# A minibinder against a DUF5615 protein

A tryptophan, one of an adjacent pair on a strand, is the landmark of this site on the DUF5615 domain-containing protein from Actinomycetota. All structures and binding effects here are computed predictions, not experimental results.

Target sequence: MRLLLDEMHAPRVAARLRERGHDAVAVKERAELTGMSDEDLLRAATADQRAVVTENVKDFAPLHQHIAAAGQNHAGLIFTHPRRFSRSAPHHVQVLADALGAFLVEHGPRLEEVGAFVWWLEPVGR

Starting binder, a 66-residue helical protein: MSERERLLRRARRLAEALDMSDDEKEELLEIFIRLAKDIDDDEVFREFIRLLSELTARVMIEIAKR

Predicted starting complex, target first:
């Protein structure tokens, strides 16, 4: 499963996932993706077969509902809650990379075959 | 409207009638997410993930409105 981390996530998270052998890219690493609306970003991610990792439930959850209601597809939405993955925490990059890595190993292959999924990311160990 | 849509609406109404807090709704999603790994049948897994995704999106939208 390939990932696209939205503009709220540090490029270092994507870099850590790539060091582990996962195909992950951050919006902040791609100038052509910067400034896109959330709808356009989800469309670009879908065309590139990347699940979007985001904190922005308010904007992306309704996009999923519209896509599902229209019988259309996307490559997945993975929601990170700021209470669990605080970007100000001293180990945020490692904590989030660990959680995404574990998710990709455990659920990635089966969820990729399903498509159009919405997932609430859990921290490693709980 | 499909039978699955009716069941999801009923489950949502029951959760609201039980006066579940936002924290309790999140805990319920965590339980369902953990149960996904115990589903061996691929057709059952696909159906479960589709329903879980609808539920997750609805719960998260409600929480985000606060």
């Amino acid at each position: 499963m390939r990932l696209l981390l939205d503009e709220m996530h540090a490029p270092r998270v994507a870099a850590r996932l790539r060091e582990r052998g996962h195909d992950a890219v951050a919006v902040k690493e791609r100038a052509e993706l910067t400034g896109m609306s959330d709808e356009d970003l989800l469309r670009a991610a879908t065309a590139d077969q990347r699940a979007v990792v985001t904190e922005n439930v308010k904007d992306f959850a309704p996009l999923h509902q519209h896509i599902a209601a229209a019988g259309q597809n996307h490559a997945g939405l993975i929601f990170t809650h700021p209470r669990r993955f605080s970007r100000s925490a001293p180990h945020h990059v490692q904590v989030l990379a660990d959680a995404l890595g574990a998710f990709l190993v455990e659920h990635g292959p089966r969820l990729e075959e399903v498509g159009a999924f919405v997932w609430w990311l859990e921290p490693v160990g709980r | 409207m499909s039978e699955r849509e009716r069941l999801l609406r009923r489950a949502r109404r029951l959760a609201e009638a039980l006066d579940m807090s936002d924290d309790e709704k999140e805990e319920l999603l965590e339980i369902f997410i953990r149960l996904a790994k115990d589903i061996d049948d691929d057709e059952v897994f696909r159906e479960f993930i589709r329903l879980l995704s609808e539920l997750t999106a609805r719960v998260m939208i409600e929480i985000a409105k606060r």

Every swap is in the binder, and each trial is built on and compared with the best design so far.

## Helix 3 along the target's strand

Problem: Binder Ser53 lies against target Phe117 and Val118, hydrogen bonding to the latter's backbone, while binder Met60 touches target Val57 and Trp120. What do S53D and M60Q do together?

Solution: They are predicted to impair binding severely, and the binder cannot be placed reliably. Burying a charge or a polar amide among hydrophobic residues is probably costly, though neither swap is isolated.

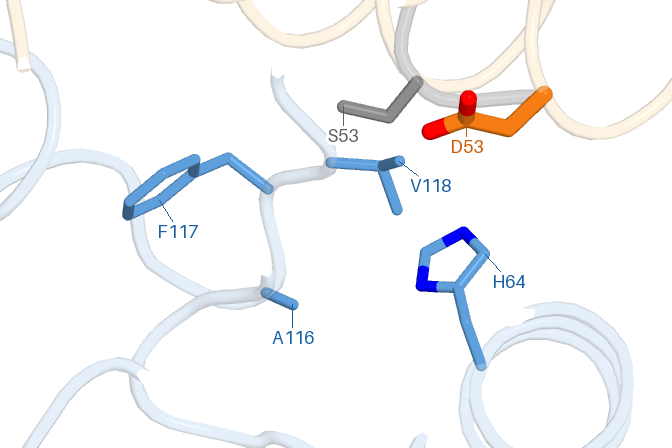
S53D overlaid on the earlier pose, with the old side chain gray, the new one orange, and target His64, Ala116, Phe117 and Val118 blue. Dashes in these pictures mark polar contacts in a single prediction; a bond that most other predictions lack is treated as absent in the text.

Problem: What if M60W alone replaces the methionine beside target Val57 and Trp120?

Solution: Predicted binding is impaired. No dependable pose emerges, but the rigid indole may be too large for this space.

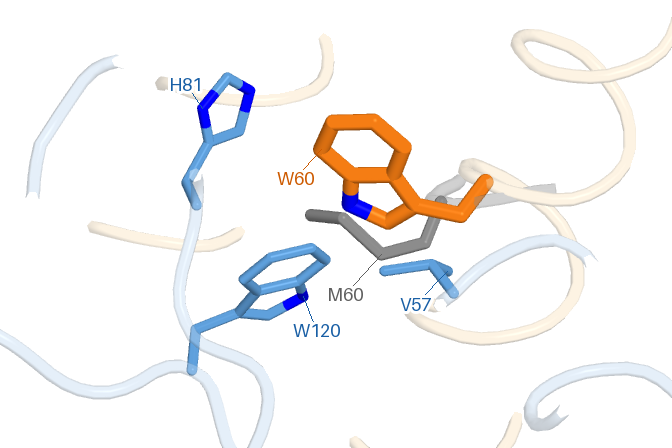
M60W beside target Val57, His81 and Trp120.

Problem: How does M60L fare, replacing that same methionine against target Val57 and Trp120?

Solution: It is predicted to improve binding and is carried forward. Leucine keeps both neighbours and adds target Phe79, suggesting that a compact, branched side chain fits this hydrophobic patch better. The gain comes despite lost contacts from binder Asp23 to target Arg83 and from binder Ile61 to target Gln65.

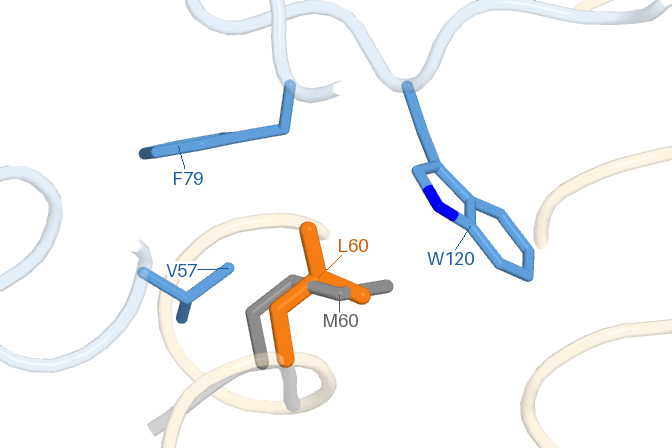
M60L among target Val57, Phe79 and Trp120.

Problem: Binder Ile63 has no consistent partner on the target. What follows from I63F?

Solution: Predicted binding is essentially unchanged, so isoleucine stays. The ring reaches target Arg83 and Trp120, and salt bridges form elsewhere, but binder helix 2 loses some contact with the tryptophans. These changes may cancel.

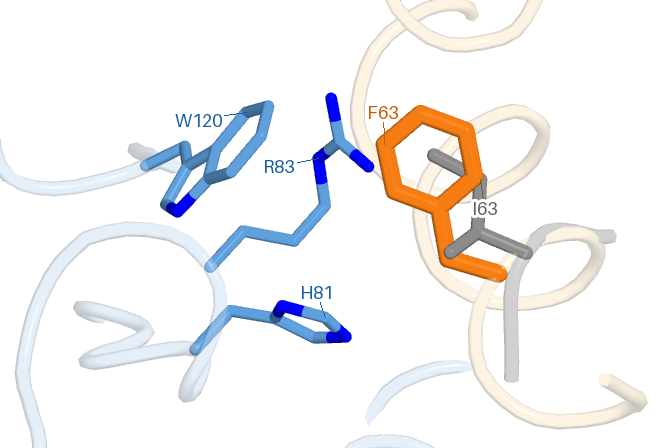
I63F near target His81, Arg83 and Trp120.

Problem: Binder Ile49 rests against target Leu111 and Val114. Does I49L make a difference?

Solution: The swap is predicted to impair binding greatly, leaving the pose uncertain. The two residues are isomers, so the position of the branch probably matters here.

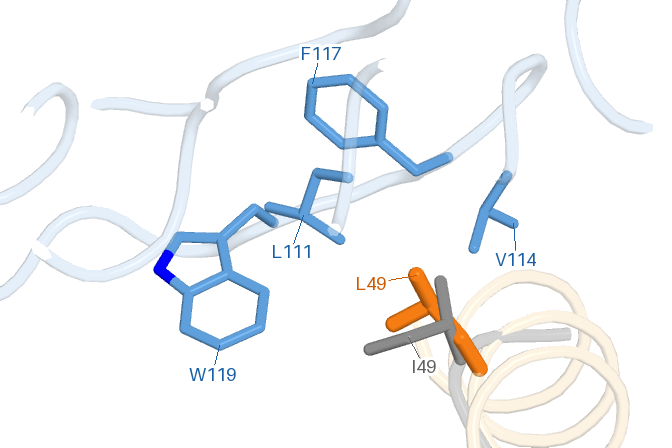
I49L with target Leu111, Val114, Phe117 and Trp119.

## Helices 2 and 3 around the tryptophans

Problem: Binder Glu30 forms a salt bridge with target Arg84, and binder Leu60 meets target Val57, Phe79 and Trp120. What do E30Y and L60F bring?

Solution: A large impairment of binding is predicted. The tyrosine touches target His81, Arg84, Trp120 and Glu122 and hydrogen bonds to the backbone of target Leu121. However, the salt bridge is gone and the phenylalanine misses target Phe79; either loss may outweigh the additions.

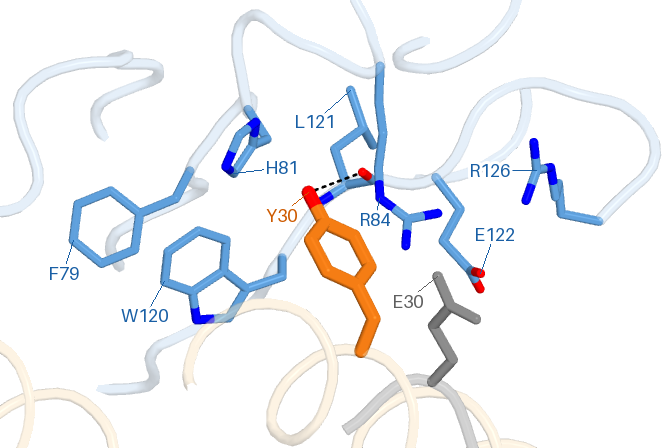
E30Y amid target His81, Arg84, Trp120, Leu121 and Glu122.

Problem: Binder Ile33 touches target Trp119, Trp120 and Glu122, while binder Leu60 occupies the patch at target Phe79. How about I33W with L60Y?

Solution: This pair is predicted to impair binding sharply. The new tryptophan meets target Val118 and Trp119, the tyrosine lacks the Phe79 contact, and several helix 2 residues lose target Trp120. The larger rings plausibly disturb the fit.

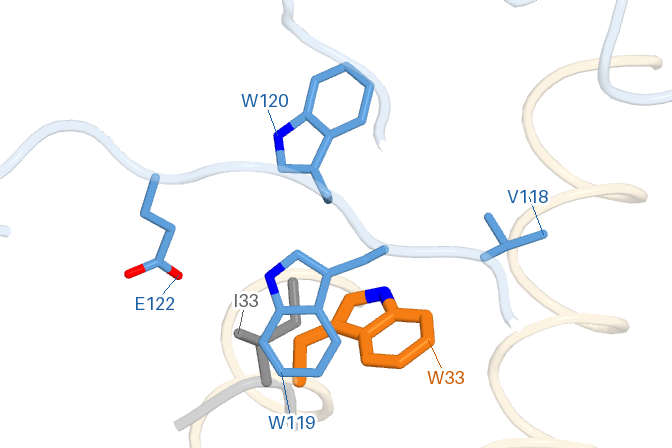
I33W near target Val118, Trp119, Trp120 and Glu122.

Problem: Binder Leu52 leans on target Trp119, and binder Ala57 grazes target Ala61, His64, Gln65 and Val118. What happens with L52G and A57M?

Solution: Modelled binding is heavily impaired. Methionine settles against target Ala61, His64 and Val118, but glycine holds no lasting contact. Uncovering the tryptophan and loosening the helix could explain the result, as could crowding by methionine.

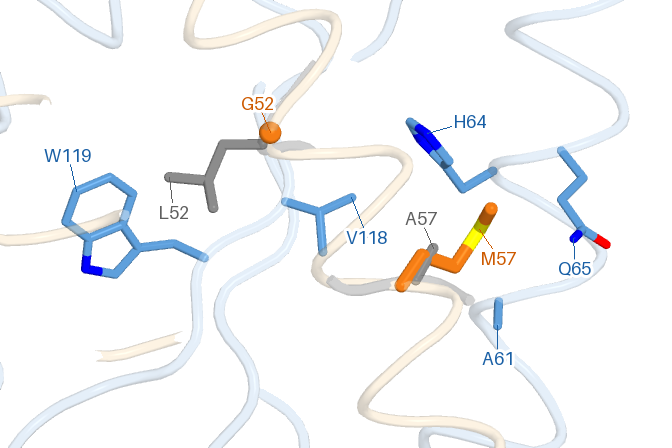
A57M and L52G with target Ala61, His64, Gln65, Val118 and Trp119.

Problem: Binder Leu29 contacts target Trp120, and binder Ile61 contacts target Ala61 and Pro62. What is the effect of L29F plus I61D?

Solution: Together they are predicted to impair binding severely, with no trustworthy pose. Aspartate seems ill suited to those nonpolar neighbours, although the added ring may contribute.

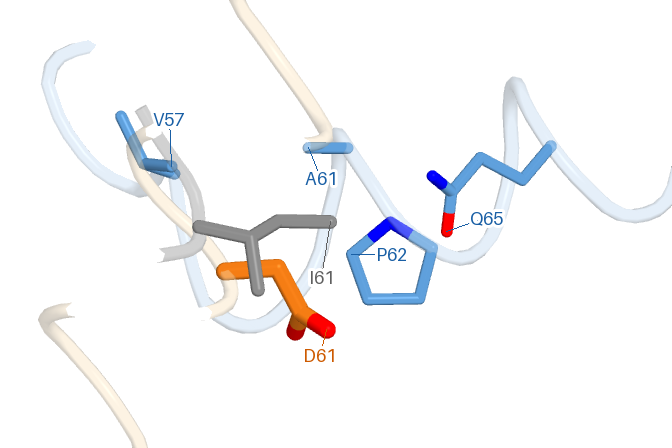
I61D overlaid on the earlier pose, near target Val57, Ala61, Pro62 and Gln65.

Problem: Binder Ile49 meets target Leu111 and Val114, and binder Ala57 only brushes the surface around target Ala61. How does I49L behave alongside A57Q?

Solution: Predicted binding is greatly impaired. Leucine keeps both partners and adds target Trp119, while glutamine touches target Ala61 and Gln65. Binder Ser53, however, loses target Phe117 and its backbone hydrogen bond, suggesting that helix 3 sits less well.

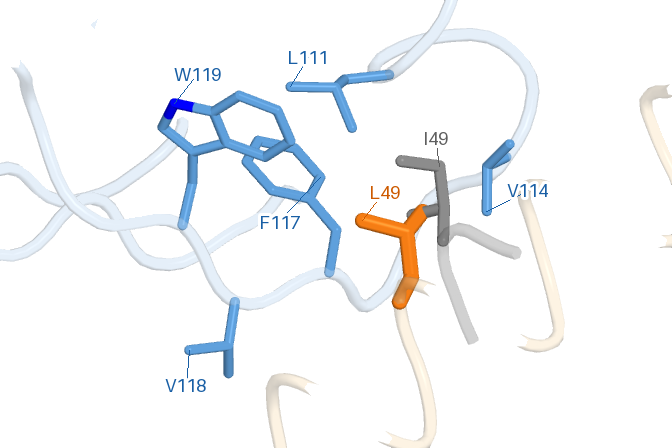
I49L among target Leu111, Val114, Phe117, Val118 and Trp119.

Problem: Binder Glu26 pairs with the charge of target Arg83 and touches target Trp120. What does E26Y change?

Solution: Binding is predicted to stay about level, and the swap is not kept. Tyrosine contacts target His81 and Trp120, while binder Asp23 takes over the salt bridge, perhaps compensating.

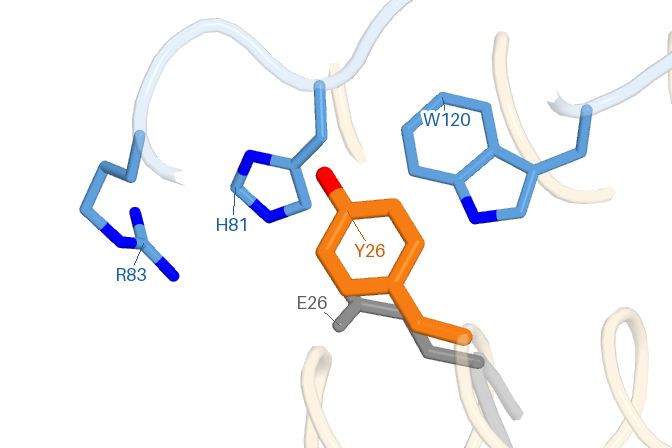
E26Y beside target His81, Arg83 and Trp120.

Problem: Binder Ser53 touches target Phe117 and bonds to the backbone of target Val118; binder Arg58 skims target Gln65. What comes of S53A with R58P?

Solution: They are predicted to impair binding strongly, and no clear pose is found. Alanine lacks the bonding hydroxyl and proline tends to break helices, so either could be responsible.

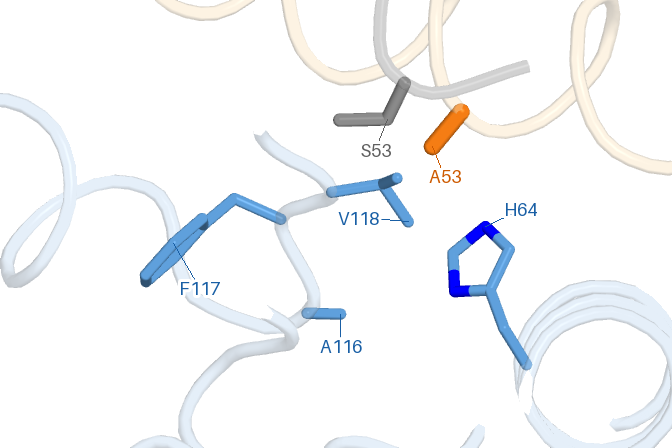
S53A near target His64, Ala116, Phe117 and Val118.

## The rim of the interface and the length of helix 3

Problem: Binder Ile39, in a loop, hydrogen bonds through its backbone to target Arg110, and binder Ala64 touches target Val57 and Lys58. What do I39L and A64E do?

Solution: They are predicted to improve binding greatly, and both join M60L in the best design so far. Leucine keeps the backbone bond, and glutamate touches target Val57, with no salt bridge to target Lys58.

Elsewhere, binder Glu3 and Arg6 gain salt bridges to target Arg110 and Glu106, respectively, while binder Glu26 and Leu29 lose their contacts. This suggests that helix 1 takes over from helix 2. The local contacts do not explain why, and neither swap can be credited alone.

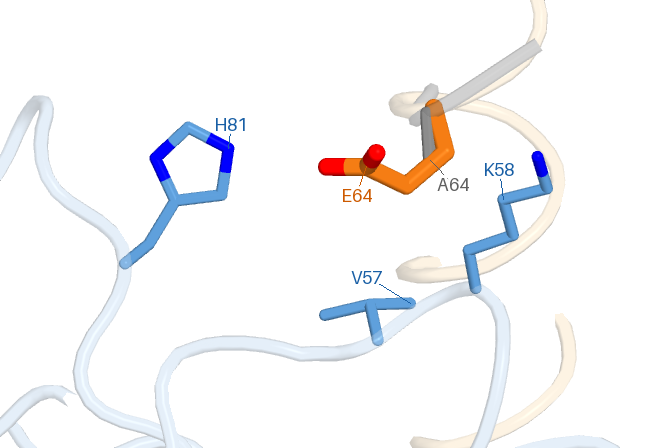
A64E with target Val57, Lys58 and His81.

Problem: Binder Glu26 now has no regular target contact. Does reversing its charge with E26R matter?

Solution: Little change in binding is predicted, and glutamate stays. Arginine finds no partner either, probably because this position now lies outside the interface. Binder Arg10 loses some packing against target Glu122.

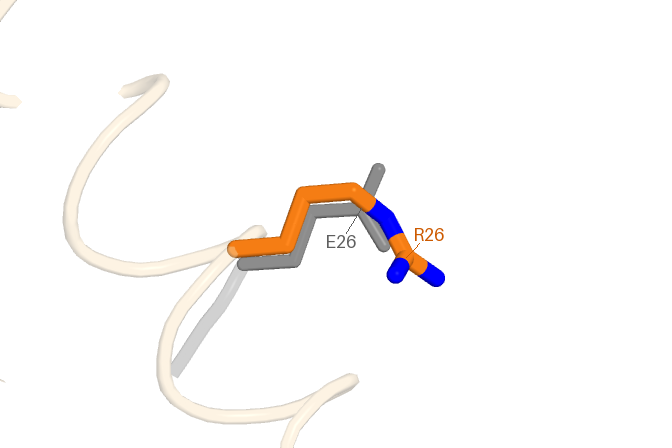
E26R, with no target residue close enough to draw.

Problem: Binder Ile61 sits against target Ala61. How does I61E fare?

Solution: It is predicted to impair binding severely, and the binder's placement becomes unreliable. As with the earlier aspartate, a carboxylate probably gives up water here without gaining a suitable partner.

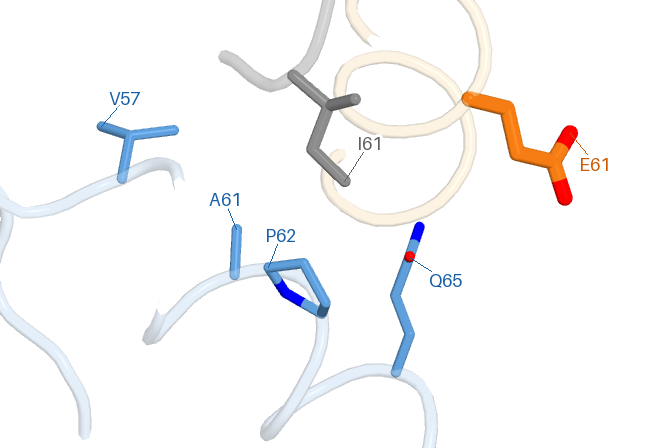
I61E overlaid on the earlier pose, beside target Val57, Ala61, Pro62 and Gln65.

Problem: Binder Val59 grazes target Trp120, on which binder Ile63 now rests. What results from V59A and I63F?

Solution: Predicted binding hardly moves, and neither swap is kept. Alanine still grazes the tryptophan, while phenylalanine touches it and adds target His81 and Arg83. Both positions seem peripheral enough to tolerate a change in size.

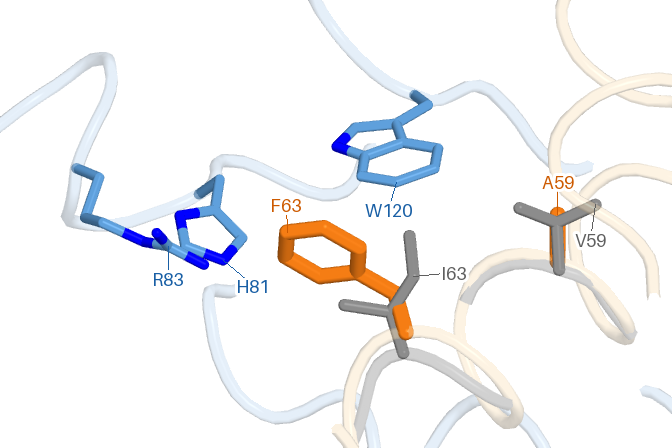
I63F and V59A near target His81, Arg83 and Trp120.

Problem: Binder Arg46 touches target Val114, and binder Ile49 touches target Leu111 and Val114. What about R46P with I49R?

Solution: The pair is predicted to impair binding greatly, giving no credible pose. Proline may distort helix 3, and arginine would bring a long, charged side chain into a hydrophobic spot that seems sensitive to shape.

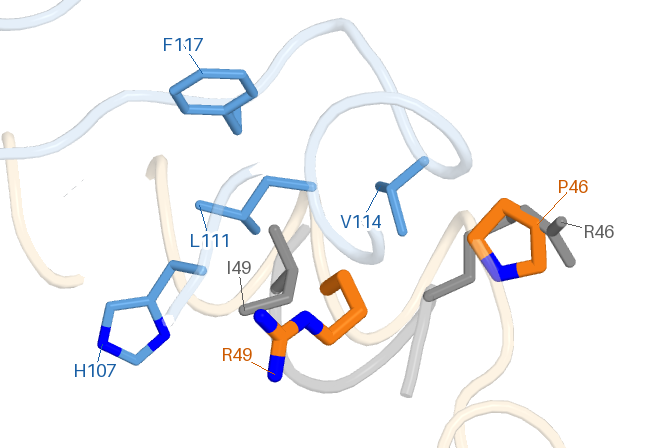
I49R and R46P overlaid on the earlier pose, with target His107, Leu111, Val114 and Phe117.

Problem: Binder Arg58 lightly touches target Gln65, and binder Ile63 meets target Trp120. What follows from R58K and I63F?

Solution: Binding is predicted to remain much the same, so these swaps are not adopted. Lysine preserves the charge and the glancing contact, while phenylalanine meets target Arg83 and Trp120, apparently without net benefit.

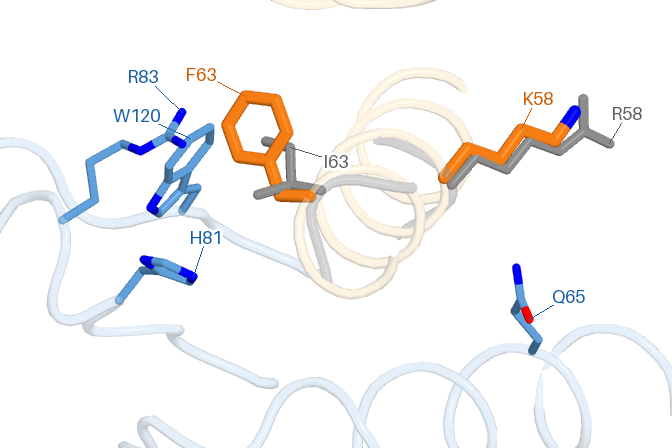
I63F and R58K with target Gln65, His81, Arg83 and Trp120.

## The whole interface

The best design overall carries I39L, M60L and A64E, which together are predicted to improve binding greatly over the start. Its interface is modelled with confidence.

Final sequence: MSERERLLRRARRLAEALDMSDDEKEELLEIFIRLAKDLDDDEVFREFIRLLSELTARVLIEIEKR

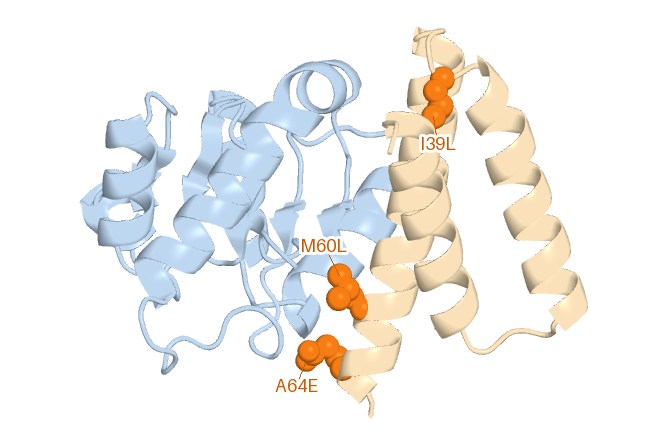
The final complex, with the target pale blue, the binder pale orange, and the side chains changed by I39L, M60L and A64E as orange spheres.

The predictions favor a largely hydrophobic face on binder helix 3. It carries Phe45 and the beta-branched Ile49 against target Leu111 and Val114, a compact Leu60 against target Val57, Phe79 and Trp120, and a nonpolar Ile61 against target Ala61. Binder Ser53 supplies a small hydroxyl to the backbone of target Val118, though it is never changed alone.

They also favor binder Leu39 and Glu64 as a pair, in a pose where helix 1 covers target Trp119 and forms salt bridges with target Glu106, Arg110 and Glu122. Binder positions 26 and 63 tolerate the swaps tried without benefiting.

The clearest things to avoid in the binder are leucine at 49, tryptophan at 60 and negative charge at 61. Paired swaps also caution against other aromatics at 60, and against proline or glycine within helix 3.